# Substitutions in a minibinder against a bacterial DUF507 family protein

Target, a bacterial DUF507 family protein: MISEEKMTHIVHLILDGIWKQDLVDYPNEEEALREAKKICLGYIQQINAASETVRKKILSQKNPPREGTPQWDNLYQKYLEEEVQKKGG

Starting binder: HLEEEEKKKKLKRNIKELLKEAENIAKELIKEFPDDAELIIAIKKIIVKYLIELMKEEGPSKVEVKVLAKIIYRLILLMLKYRKKKSQ

Folding the sequences together gives this model.
Amino acid sequence: MISEEKMTHIVHLILDGIWKQDLVDYPNEEEALREAKKICLGYIQQINAASETVRKKILSQKNPPREGTPQWDNLYQKYLEEEVQKKGG
Amino acid sequence: HLEEEEKKKKLKRNIKELLKEAENIAKELIKEFPDDAELIIAIKKIIVKYLIELMKEEGPSKVEVKVLAKIIYRLILLMLKYRKKKSQ
């Protein structure tokens, strides 16, 4: 999972880079940054929430596989793909 | 270290996948906004450049290419709102 602090820094670099290429005008730079951060951090927060939902779904099974095993990893990836697809399809 | 070589291989695969996803996103957006094709391509290149730097810093096990692809799509849409006027 991507750290929110590093994504925030990358968002600043992206907006500055696009502006420096003379491609855009930001009438309000703080608002444009806020909008871009909301988009990027929103997806990070969604994937973190989906990961927690999947963990709970696996643990609620009658005989869940142990975390860190191949059986857990297979189930986790399957459910994570389903959860992410459901939310952002 | 053998572990380091495996990380490099995974990172290389993830970068290739991201570039493929970004190309597909640009193609679809150009269909919707054909007059903005050059702008979409230029914006995409910059976004992808910095997301690849993020992938290198975070390491391949922490990066979800599908999440980064969604970020590319939404950021291009946002940047189109701020496009410069053509006929000043």

All structures and binding effects below were computed, not measured.

Trial 1. The variant with valine in place of binder Ile43, arginine in place of Val67, alanine in place of Ile71 and phenylalanine in place of Tyr82 was predicted to bind about as tightly as the starting design. Arg67 added hydrogen bonds to target Gln46 and Gly89, perhaps offsetting the contact Ala71 lost with target Cys40 and the hydrogen bond Phe82 lost with target Glu35. The starting design remained the parent sequence, which only a predicted improvement could replace.

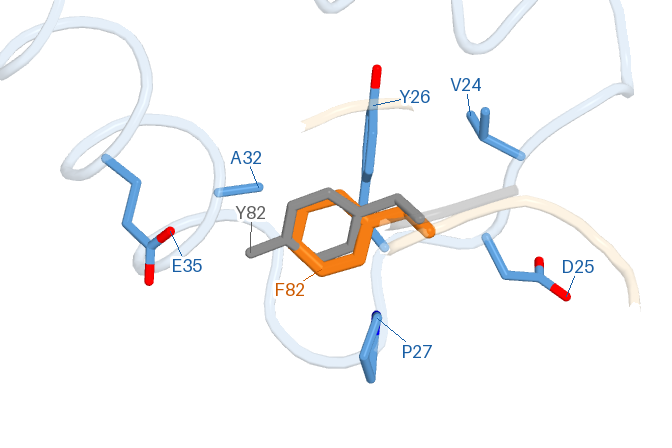
Phenylalanine (orange) in place of Tyr82 (gray), with target residues including Tyr26 and Glu35 (blue). Throughout, dashed lines are the polar contacts of just the one model drawn; a bond that most other predictions lack is treated as absent in the text.

Trial 2. In simulations, the variant with leucine in place of Glu17 and aspartate in place of Arg74 was predicted to bind more favorably than the parent sequence. Position 17 made no lasting target contact either way. Asp74 stayed against target Ile39 and hydrogen-bonded to the target Tyr43 that arginine had only packed against, a plausible but unisolated source of the gain. Both substitutions were carried forward.

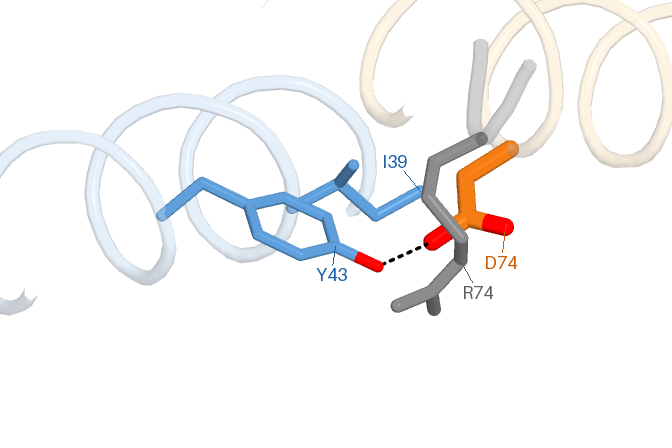
Aspartate in place of Arg74, with target Ile39 and Tyr43.

Trial 3. With leucine in place of Glu58, lysine in place of Leu75, and phenylalanine in place of both Met79 and Tyr82, predicted affinity fell sharply. Leu58 lost the salt bridge to target Lys6, Lys75 brought charge beside target Ala36 and Cys40, and the bulkier Phe79 reached target Ile14. Buried charge or crowding may have contributed.

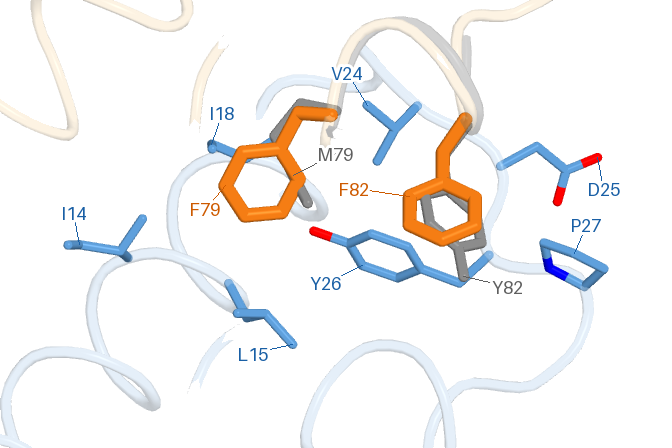
Phenylalanine in place of Tyr82 and Met79, with target Ile14, Ile18 and Tyr26.

Trial 4. Tyrosine in place of Leu51, glutamine in place of Glu58, lysine in place of Glu64 and isoleucine in place of Tyr82 were estimated to diminish binding greatly. Tyr51 settled against target Met7 and Ile10, but the other three positions lost the salt bridge to target Lys6 and hydrogen bonds to target Met1, Tyr76, Asp25 and Glu35.

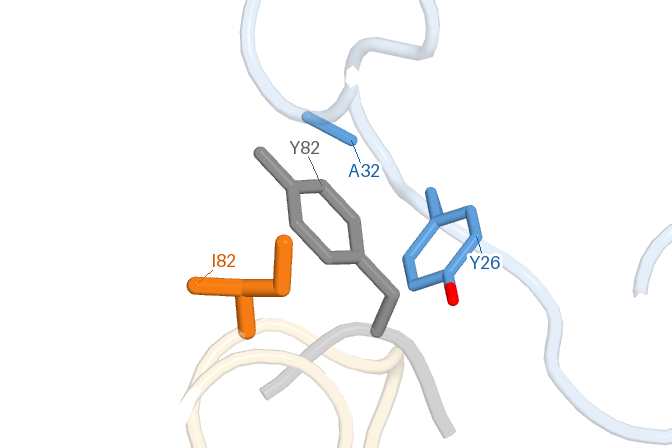
Isoleucine in place of Tyr82, with target Tyr26 and Ala32 and the old binder overlaid on the new pose.

Trial 5. The variant with phenylalanine in place of both Ile47 and Leu78, isoleucine in place of Leu54 and aspartate in place of Glu64 was predicted to bind far more weakly than the parent sequence. Asp64 lost the hydrogen bonds to target Met1 and Tyr76, possibly through shorter reach. Ile54 lost target Met7, and Phe78 shifted from target Ala36 to Ala32.

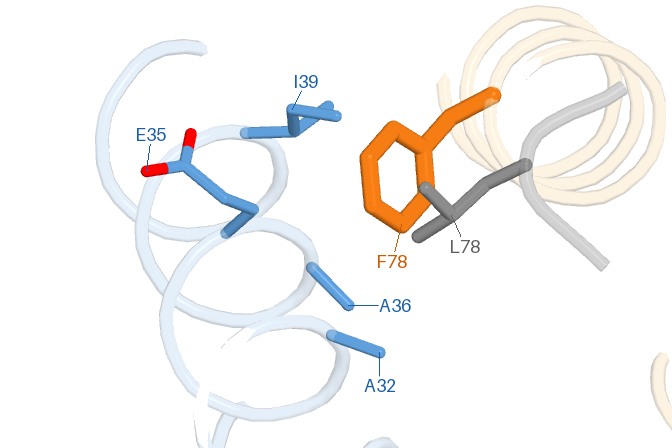
Phenylalanine in place of Leu78, with target Ala32, Glu35, Ala36 and Ile39.

Trial 6. In the modelled complex, leucine in place of Lys10 and glycine in place of Leu51 made binding less favorable. The salt bridge from Lys10 to target Asp73 disappeared. Leu51 had only grazed the target, but glycine may have loosened the binder's second helix.

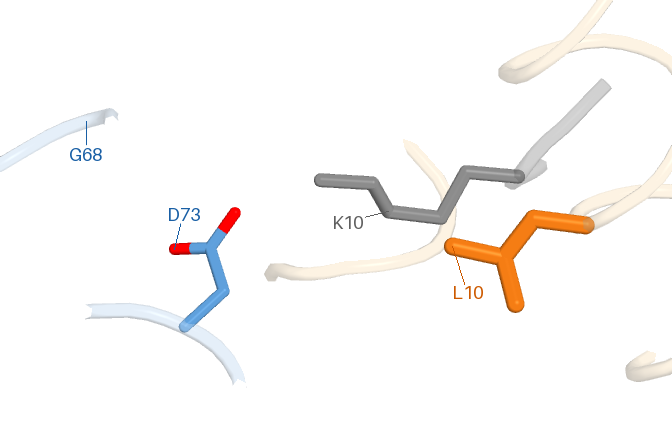
Leucine in place of Lys10, with target Gly68 and Asp73.

Trial 7. With alanine in place of Leu39 and leucine in place of Ile43, predicted affinity roughly held. Ala39 no longer reached target Leu23, but Leu43 covered both target Ile18 and Leu23, apparently compensating.

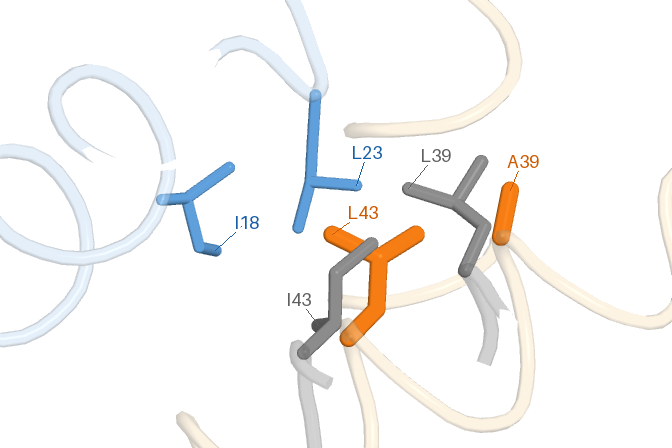
Leucine in place of Ile43 and alanine in place of Leu39, with target Ile18 and Leu23.

Trial 8. Glutamate in place of Lys8 and phenylalanine in place of Leu54 were estimated to leave binding essentially unchanged. Position 8 lay outside the interface, and Phe54 covered target Ile2, Lys6, Met7 and Ile10 as leucine had, suggesting that this largely nonpolar patch had room for a ring.

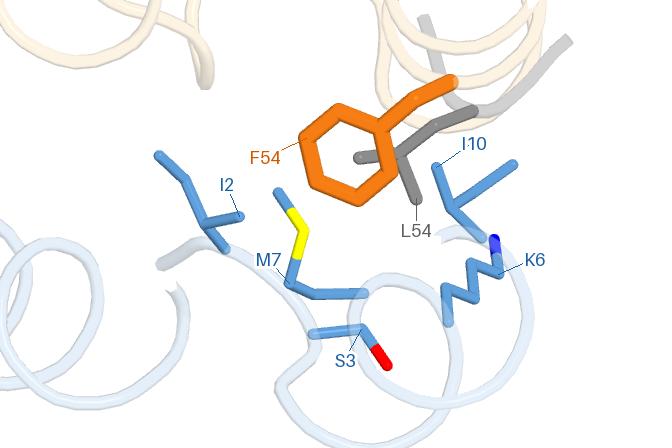
Phenylalanine in place of Leu54, with target Ile2, Lys6, Met7 and Ile10.

Trial 9. The variant with aspartate in place of Leu39, leucine in place of Glu53, asparagine in place of Ser61 and proline in place of Lys62 was predicted to bind more tightly. Pro62 met target Gln77, while Asp39 and Asn61 drew back from target Leu23 and Tyr76, and Leu53 made no stable contact. These contacts did not readily explain the gain, though asparagine and proline may have stabilized the start of the third helix. All four substitutions entered the parent sequence.

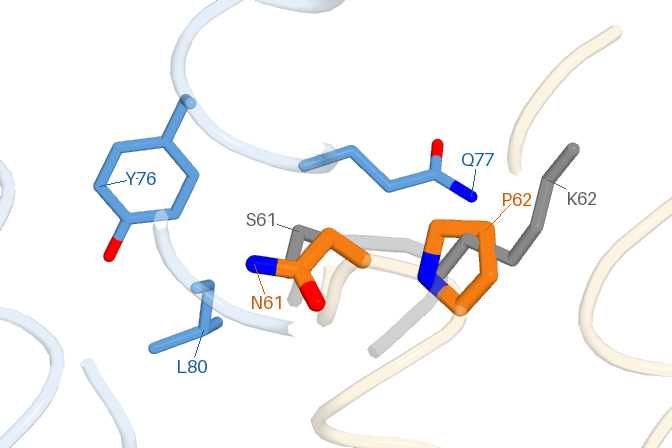
Asparagine in place of Ser61 and proline in place of Lys62, with target Tyr76, Gln77 and Leu80.

Trial 10. In simulations, the variant with proline in place of Glu64 and isoleucine in place of Leu75 was predicted to bind less favorably. Ile75 kept leucine's contacts and added target Ile39. Pro64 traded a hydrogen bond to the target Met1 backbone for packing against target Ile47 and Leu80, perhaps loosening the hold on the target's N-terminus.

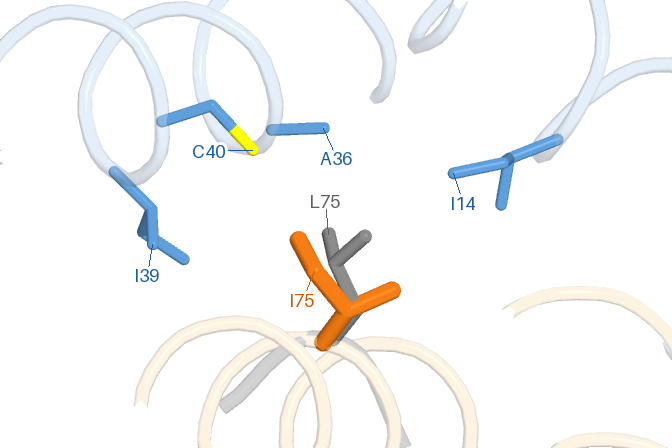
Isoleucine in place of Leu75, with target Ala36, Ile39 and Cys40.

Trial 11. With lysine in place of Leu54, glutamine in place of Val63, arginine in place of Leu78 and serine in place of Arg83, predicted affinity dropped steeply. Arg78 formed a salt bridge with target Glu35 but left target Ala36 and Ile39, while Lys54 lay against target Ile2, Met7 and Ile10. Charge probably suited neither hydrophobic patch.

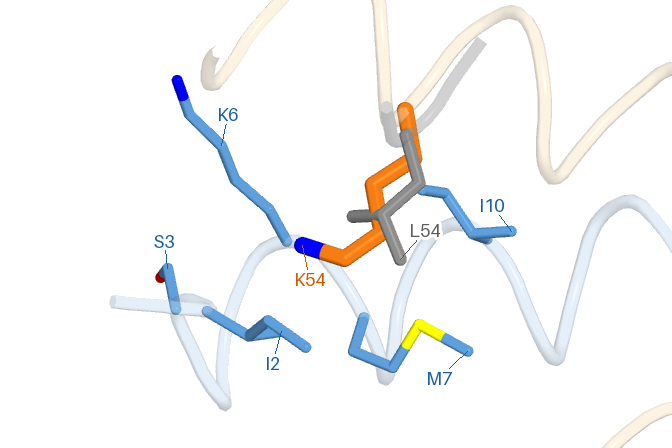
Lysine in place of Leu54, with target Ile2, Lys6, Met7 and Ile10.

Trial 12. Methionine in place of Glu6 and glutamate in place of Lys84 were estimated to change binding little. Position 6 stayed clear of the target. Glu84 lost the salt bridge to target Asp22 and the backbone hydrogen bond to target Leu23, suggesting that these loop contacts were dispensable.

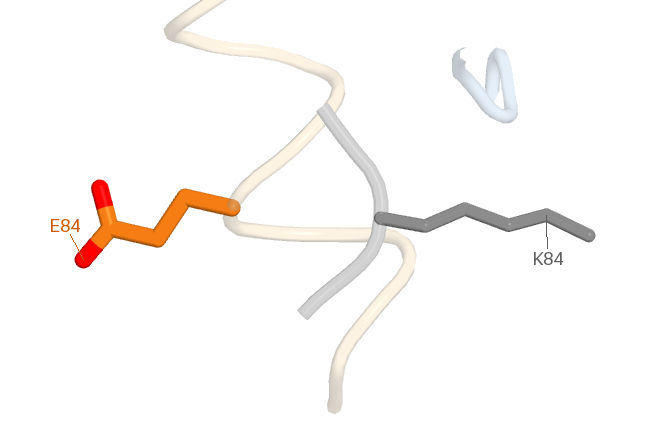
Glutamate in place of Lys84, with the old binder overlaid on the new pose and no target residue near enough to draw.

Trial 13. The variant with valine in place of Ala42, tyrosine in place of Ile46, tryptophan in place of Leu54 and aspartate in place of Glu58 was predicted to bind more weakly. Tyr46 hydrogen-bonded to target Gln21 but left target Ile18, and Asp58 kept its salt bridge without packing against target Ile2 or Lys6. Val42 and Trp54 retained the old partners, so lost packing elsewhere may have been responsible.

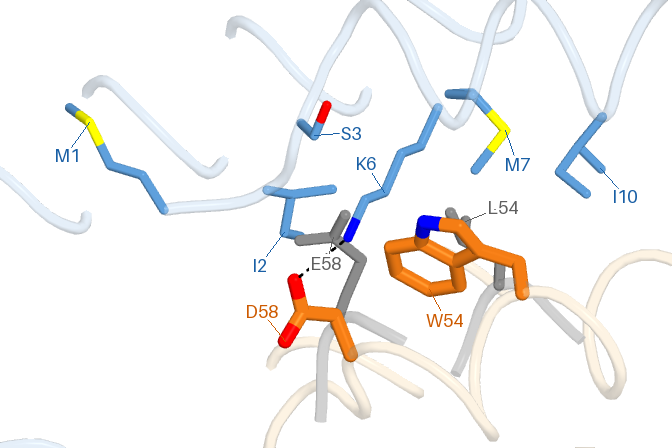
Tryptophan in place of Leu54 and aspartate in place of Glu58, with target Ile2, Lys6 and Ile10.

Trial 14. In the modelled complex, glutamate in place of Tyr50, phenylalanine in place of Val67, tryptophan in place of Tyr82 and methionine in place of Lys84 made binding less favorable. Glu50 set a charge against nonpolar target Leu13 and Ile14, a likely cost. Trp82 lost both of tyrosine's hydrogen bonds and Met84 disengaged, although Phe67 broadened its contacts.

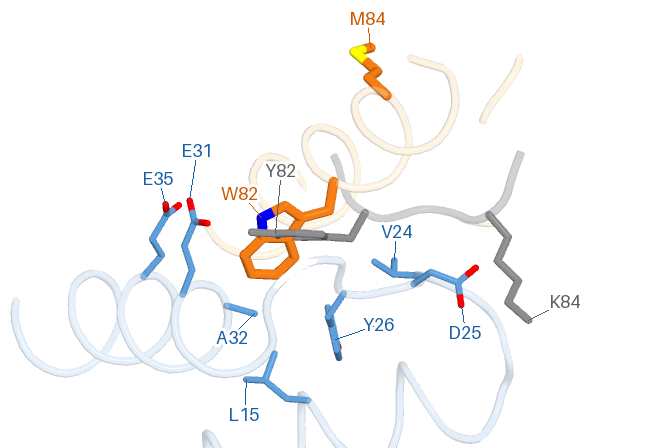
Tryptophan in place of Tyr82 and methionine in place of Lys84, with target Val24, Asp25 and Tyr26.

Trial 15. With phenylalanine in place of Glu6, tyrosine in place of both Leu54 and Glu57, and valine in place of Met79, predicted affinity fell. The shorter Val79 lost target Leu15 and Tyr26, and both salt bridges to target Lys6 disappeared. New contacts from Phe6 to target Pro70 and Asp73 apparently did not compensate.

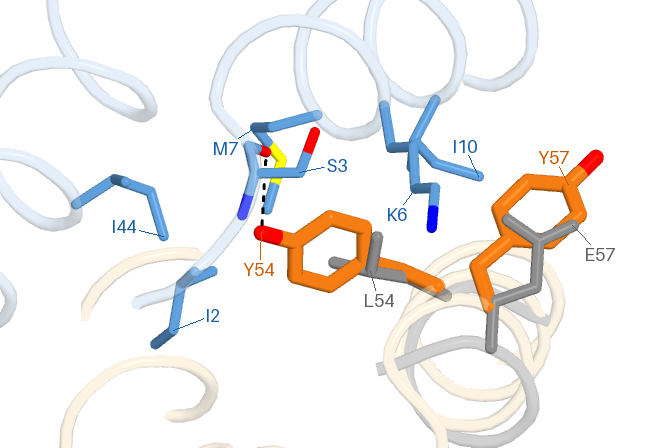
Tyrosine in place of Leu54 and Glu57, with target Ser3, Lys6 and Ile10.

Trial 16. Serine in place of Asp74 and arginine in place of Lys84 were estimated to leave binding about the same. Ser74 packed less but preserved the hydrogen bond to target Tyr43, and Arg84 preserved the salt bridge to target Asp22.

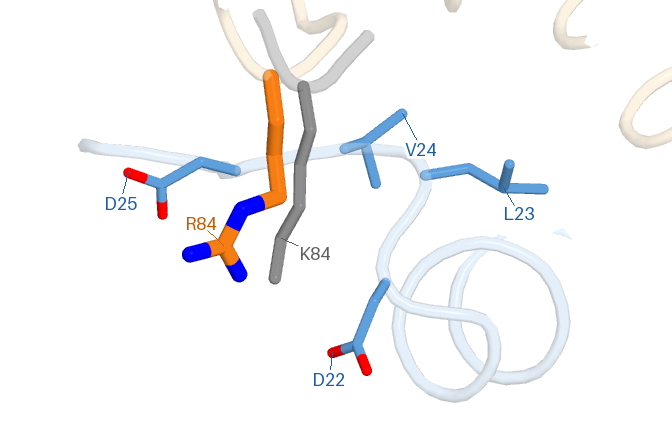
Arginine in place of Lys84, with target Asp22, Leu23 and Val24.

Trial 17. The variant with isoleucine in place of Asp39, methionine in place of Ile47, tryptophan in place of Leu54 and valine in place of Leu75 was predicted to roughly match the parent sequence. Binder Ile39 reached target Leu23, Met47 and Trp54 retained the old partners, and Val75 shifted to target Ile39. Nonpolar packing may have offset the loss of both salt bridges to target Lys6.

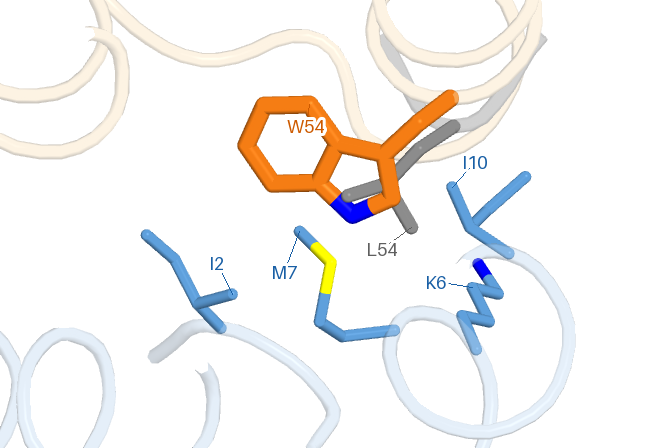
Tryptophan in place of Leu54, with target Ile2, Lys6, Met7 and Ile10.

Trial 18. In simulations, the variant with tyrosine in place of Asp39, asparagine in place of Asp74, alanine in place of Leu75 and phenylalanine in place of Tyr82 was predicted to bind about as favorably as the parent sequence. Asn74 and Phe82 kept hydrogen bonds to target Tyr43 and Asp25, respectively. Ala75 lost target Ala36 and Cys40, while Tyr39 gained target Leu23 and Val24.

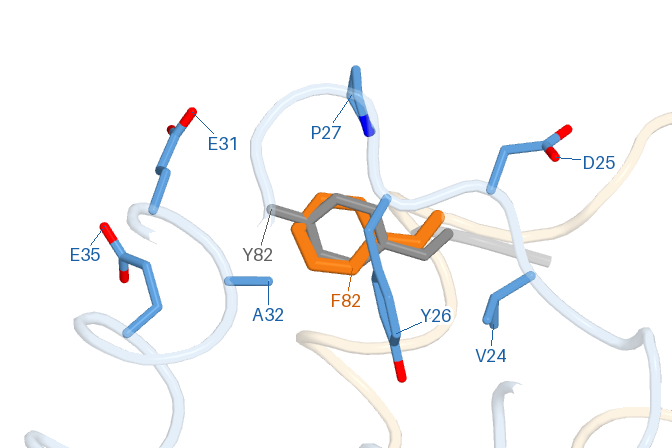
Phenylalanine in place of Tyr82, with target Asp25, Tyr26, Pro27 and Ala32.

The best design came from trial 9 and carried Leu17, Asp39, Leu53, Asn61, Pro62 and Asp74: HLEEEEKKKKLKRNIKLLLKEAENIAKELIKEFPDDAEDIIAIKKIIVKYLILLMKEEGPNPVEVKVLAKIIYDLILLMLKYRKKKSQ

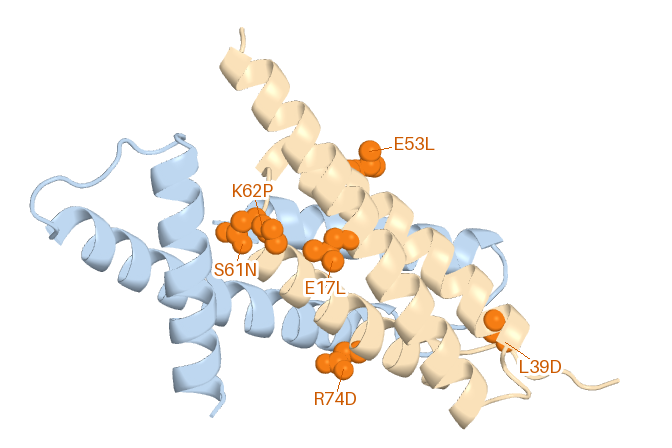
The final complex, with the target pale blue, the binder pale orange and side chains that differ from the start as orange spheres.

Overall, the predictions favored a hydrophobic face across the binder's second and third helices: Ile43, Ile46, Ile47 and Tyr50 along target Leu13 to Gln21, Leu54 over target Ile2, Met7 and Ile10, Val67 and Ile71 against target Tyr43, Leu78 over target Ala36 and Ile39, and Met79 reaching target Leu15 and Tyr26. Around it, they favored a short hydrogen-bonding side chain at binder position 74, glutamate at 58 and 64 near the target's N-terminus, asparagine and proline at 61 and 62, and tyrosine or phenylalanine at 82. Position 54 could accommodate phenylalanine or tryptophan, 75 smaller nonpolar residues, and 39 and 84 varied chemistry.

The predictions disfavored variants with charge at binder positions 50, 54, 75 or 78, glycine at 51, isoleucine or tryptophan at 82, or replacements of Glu58, Glu64, Leu78 or Met79. Because substitutions always came in groups, these single-position preferences remained inferences.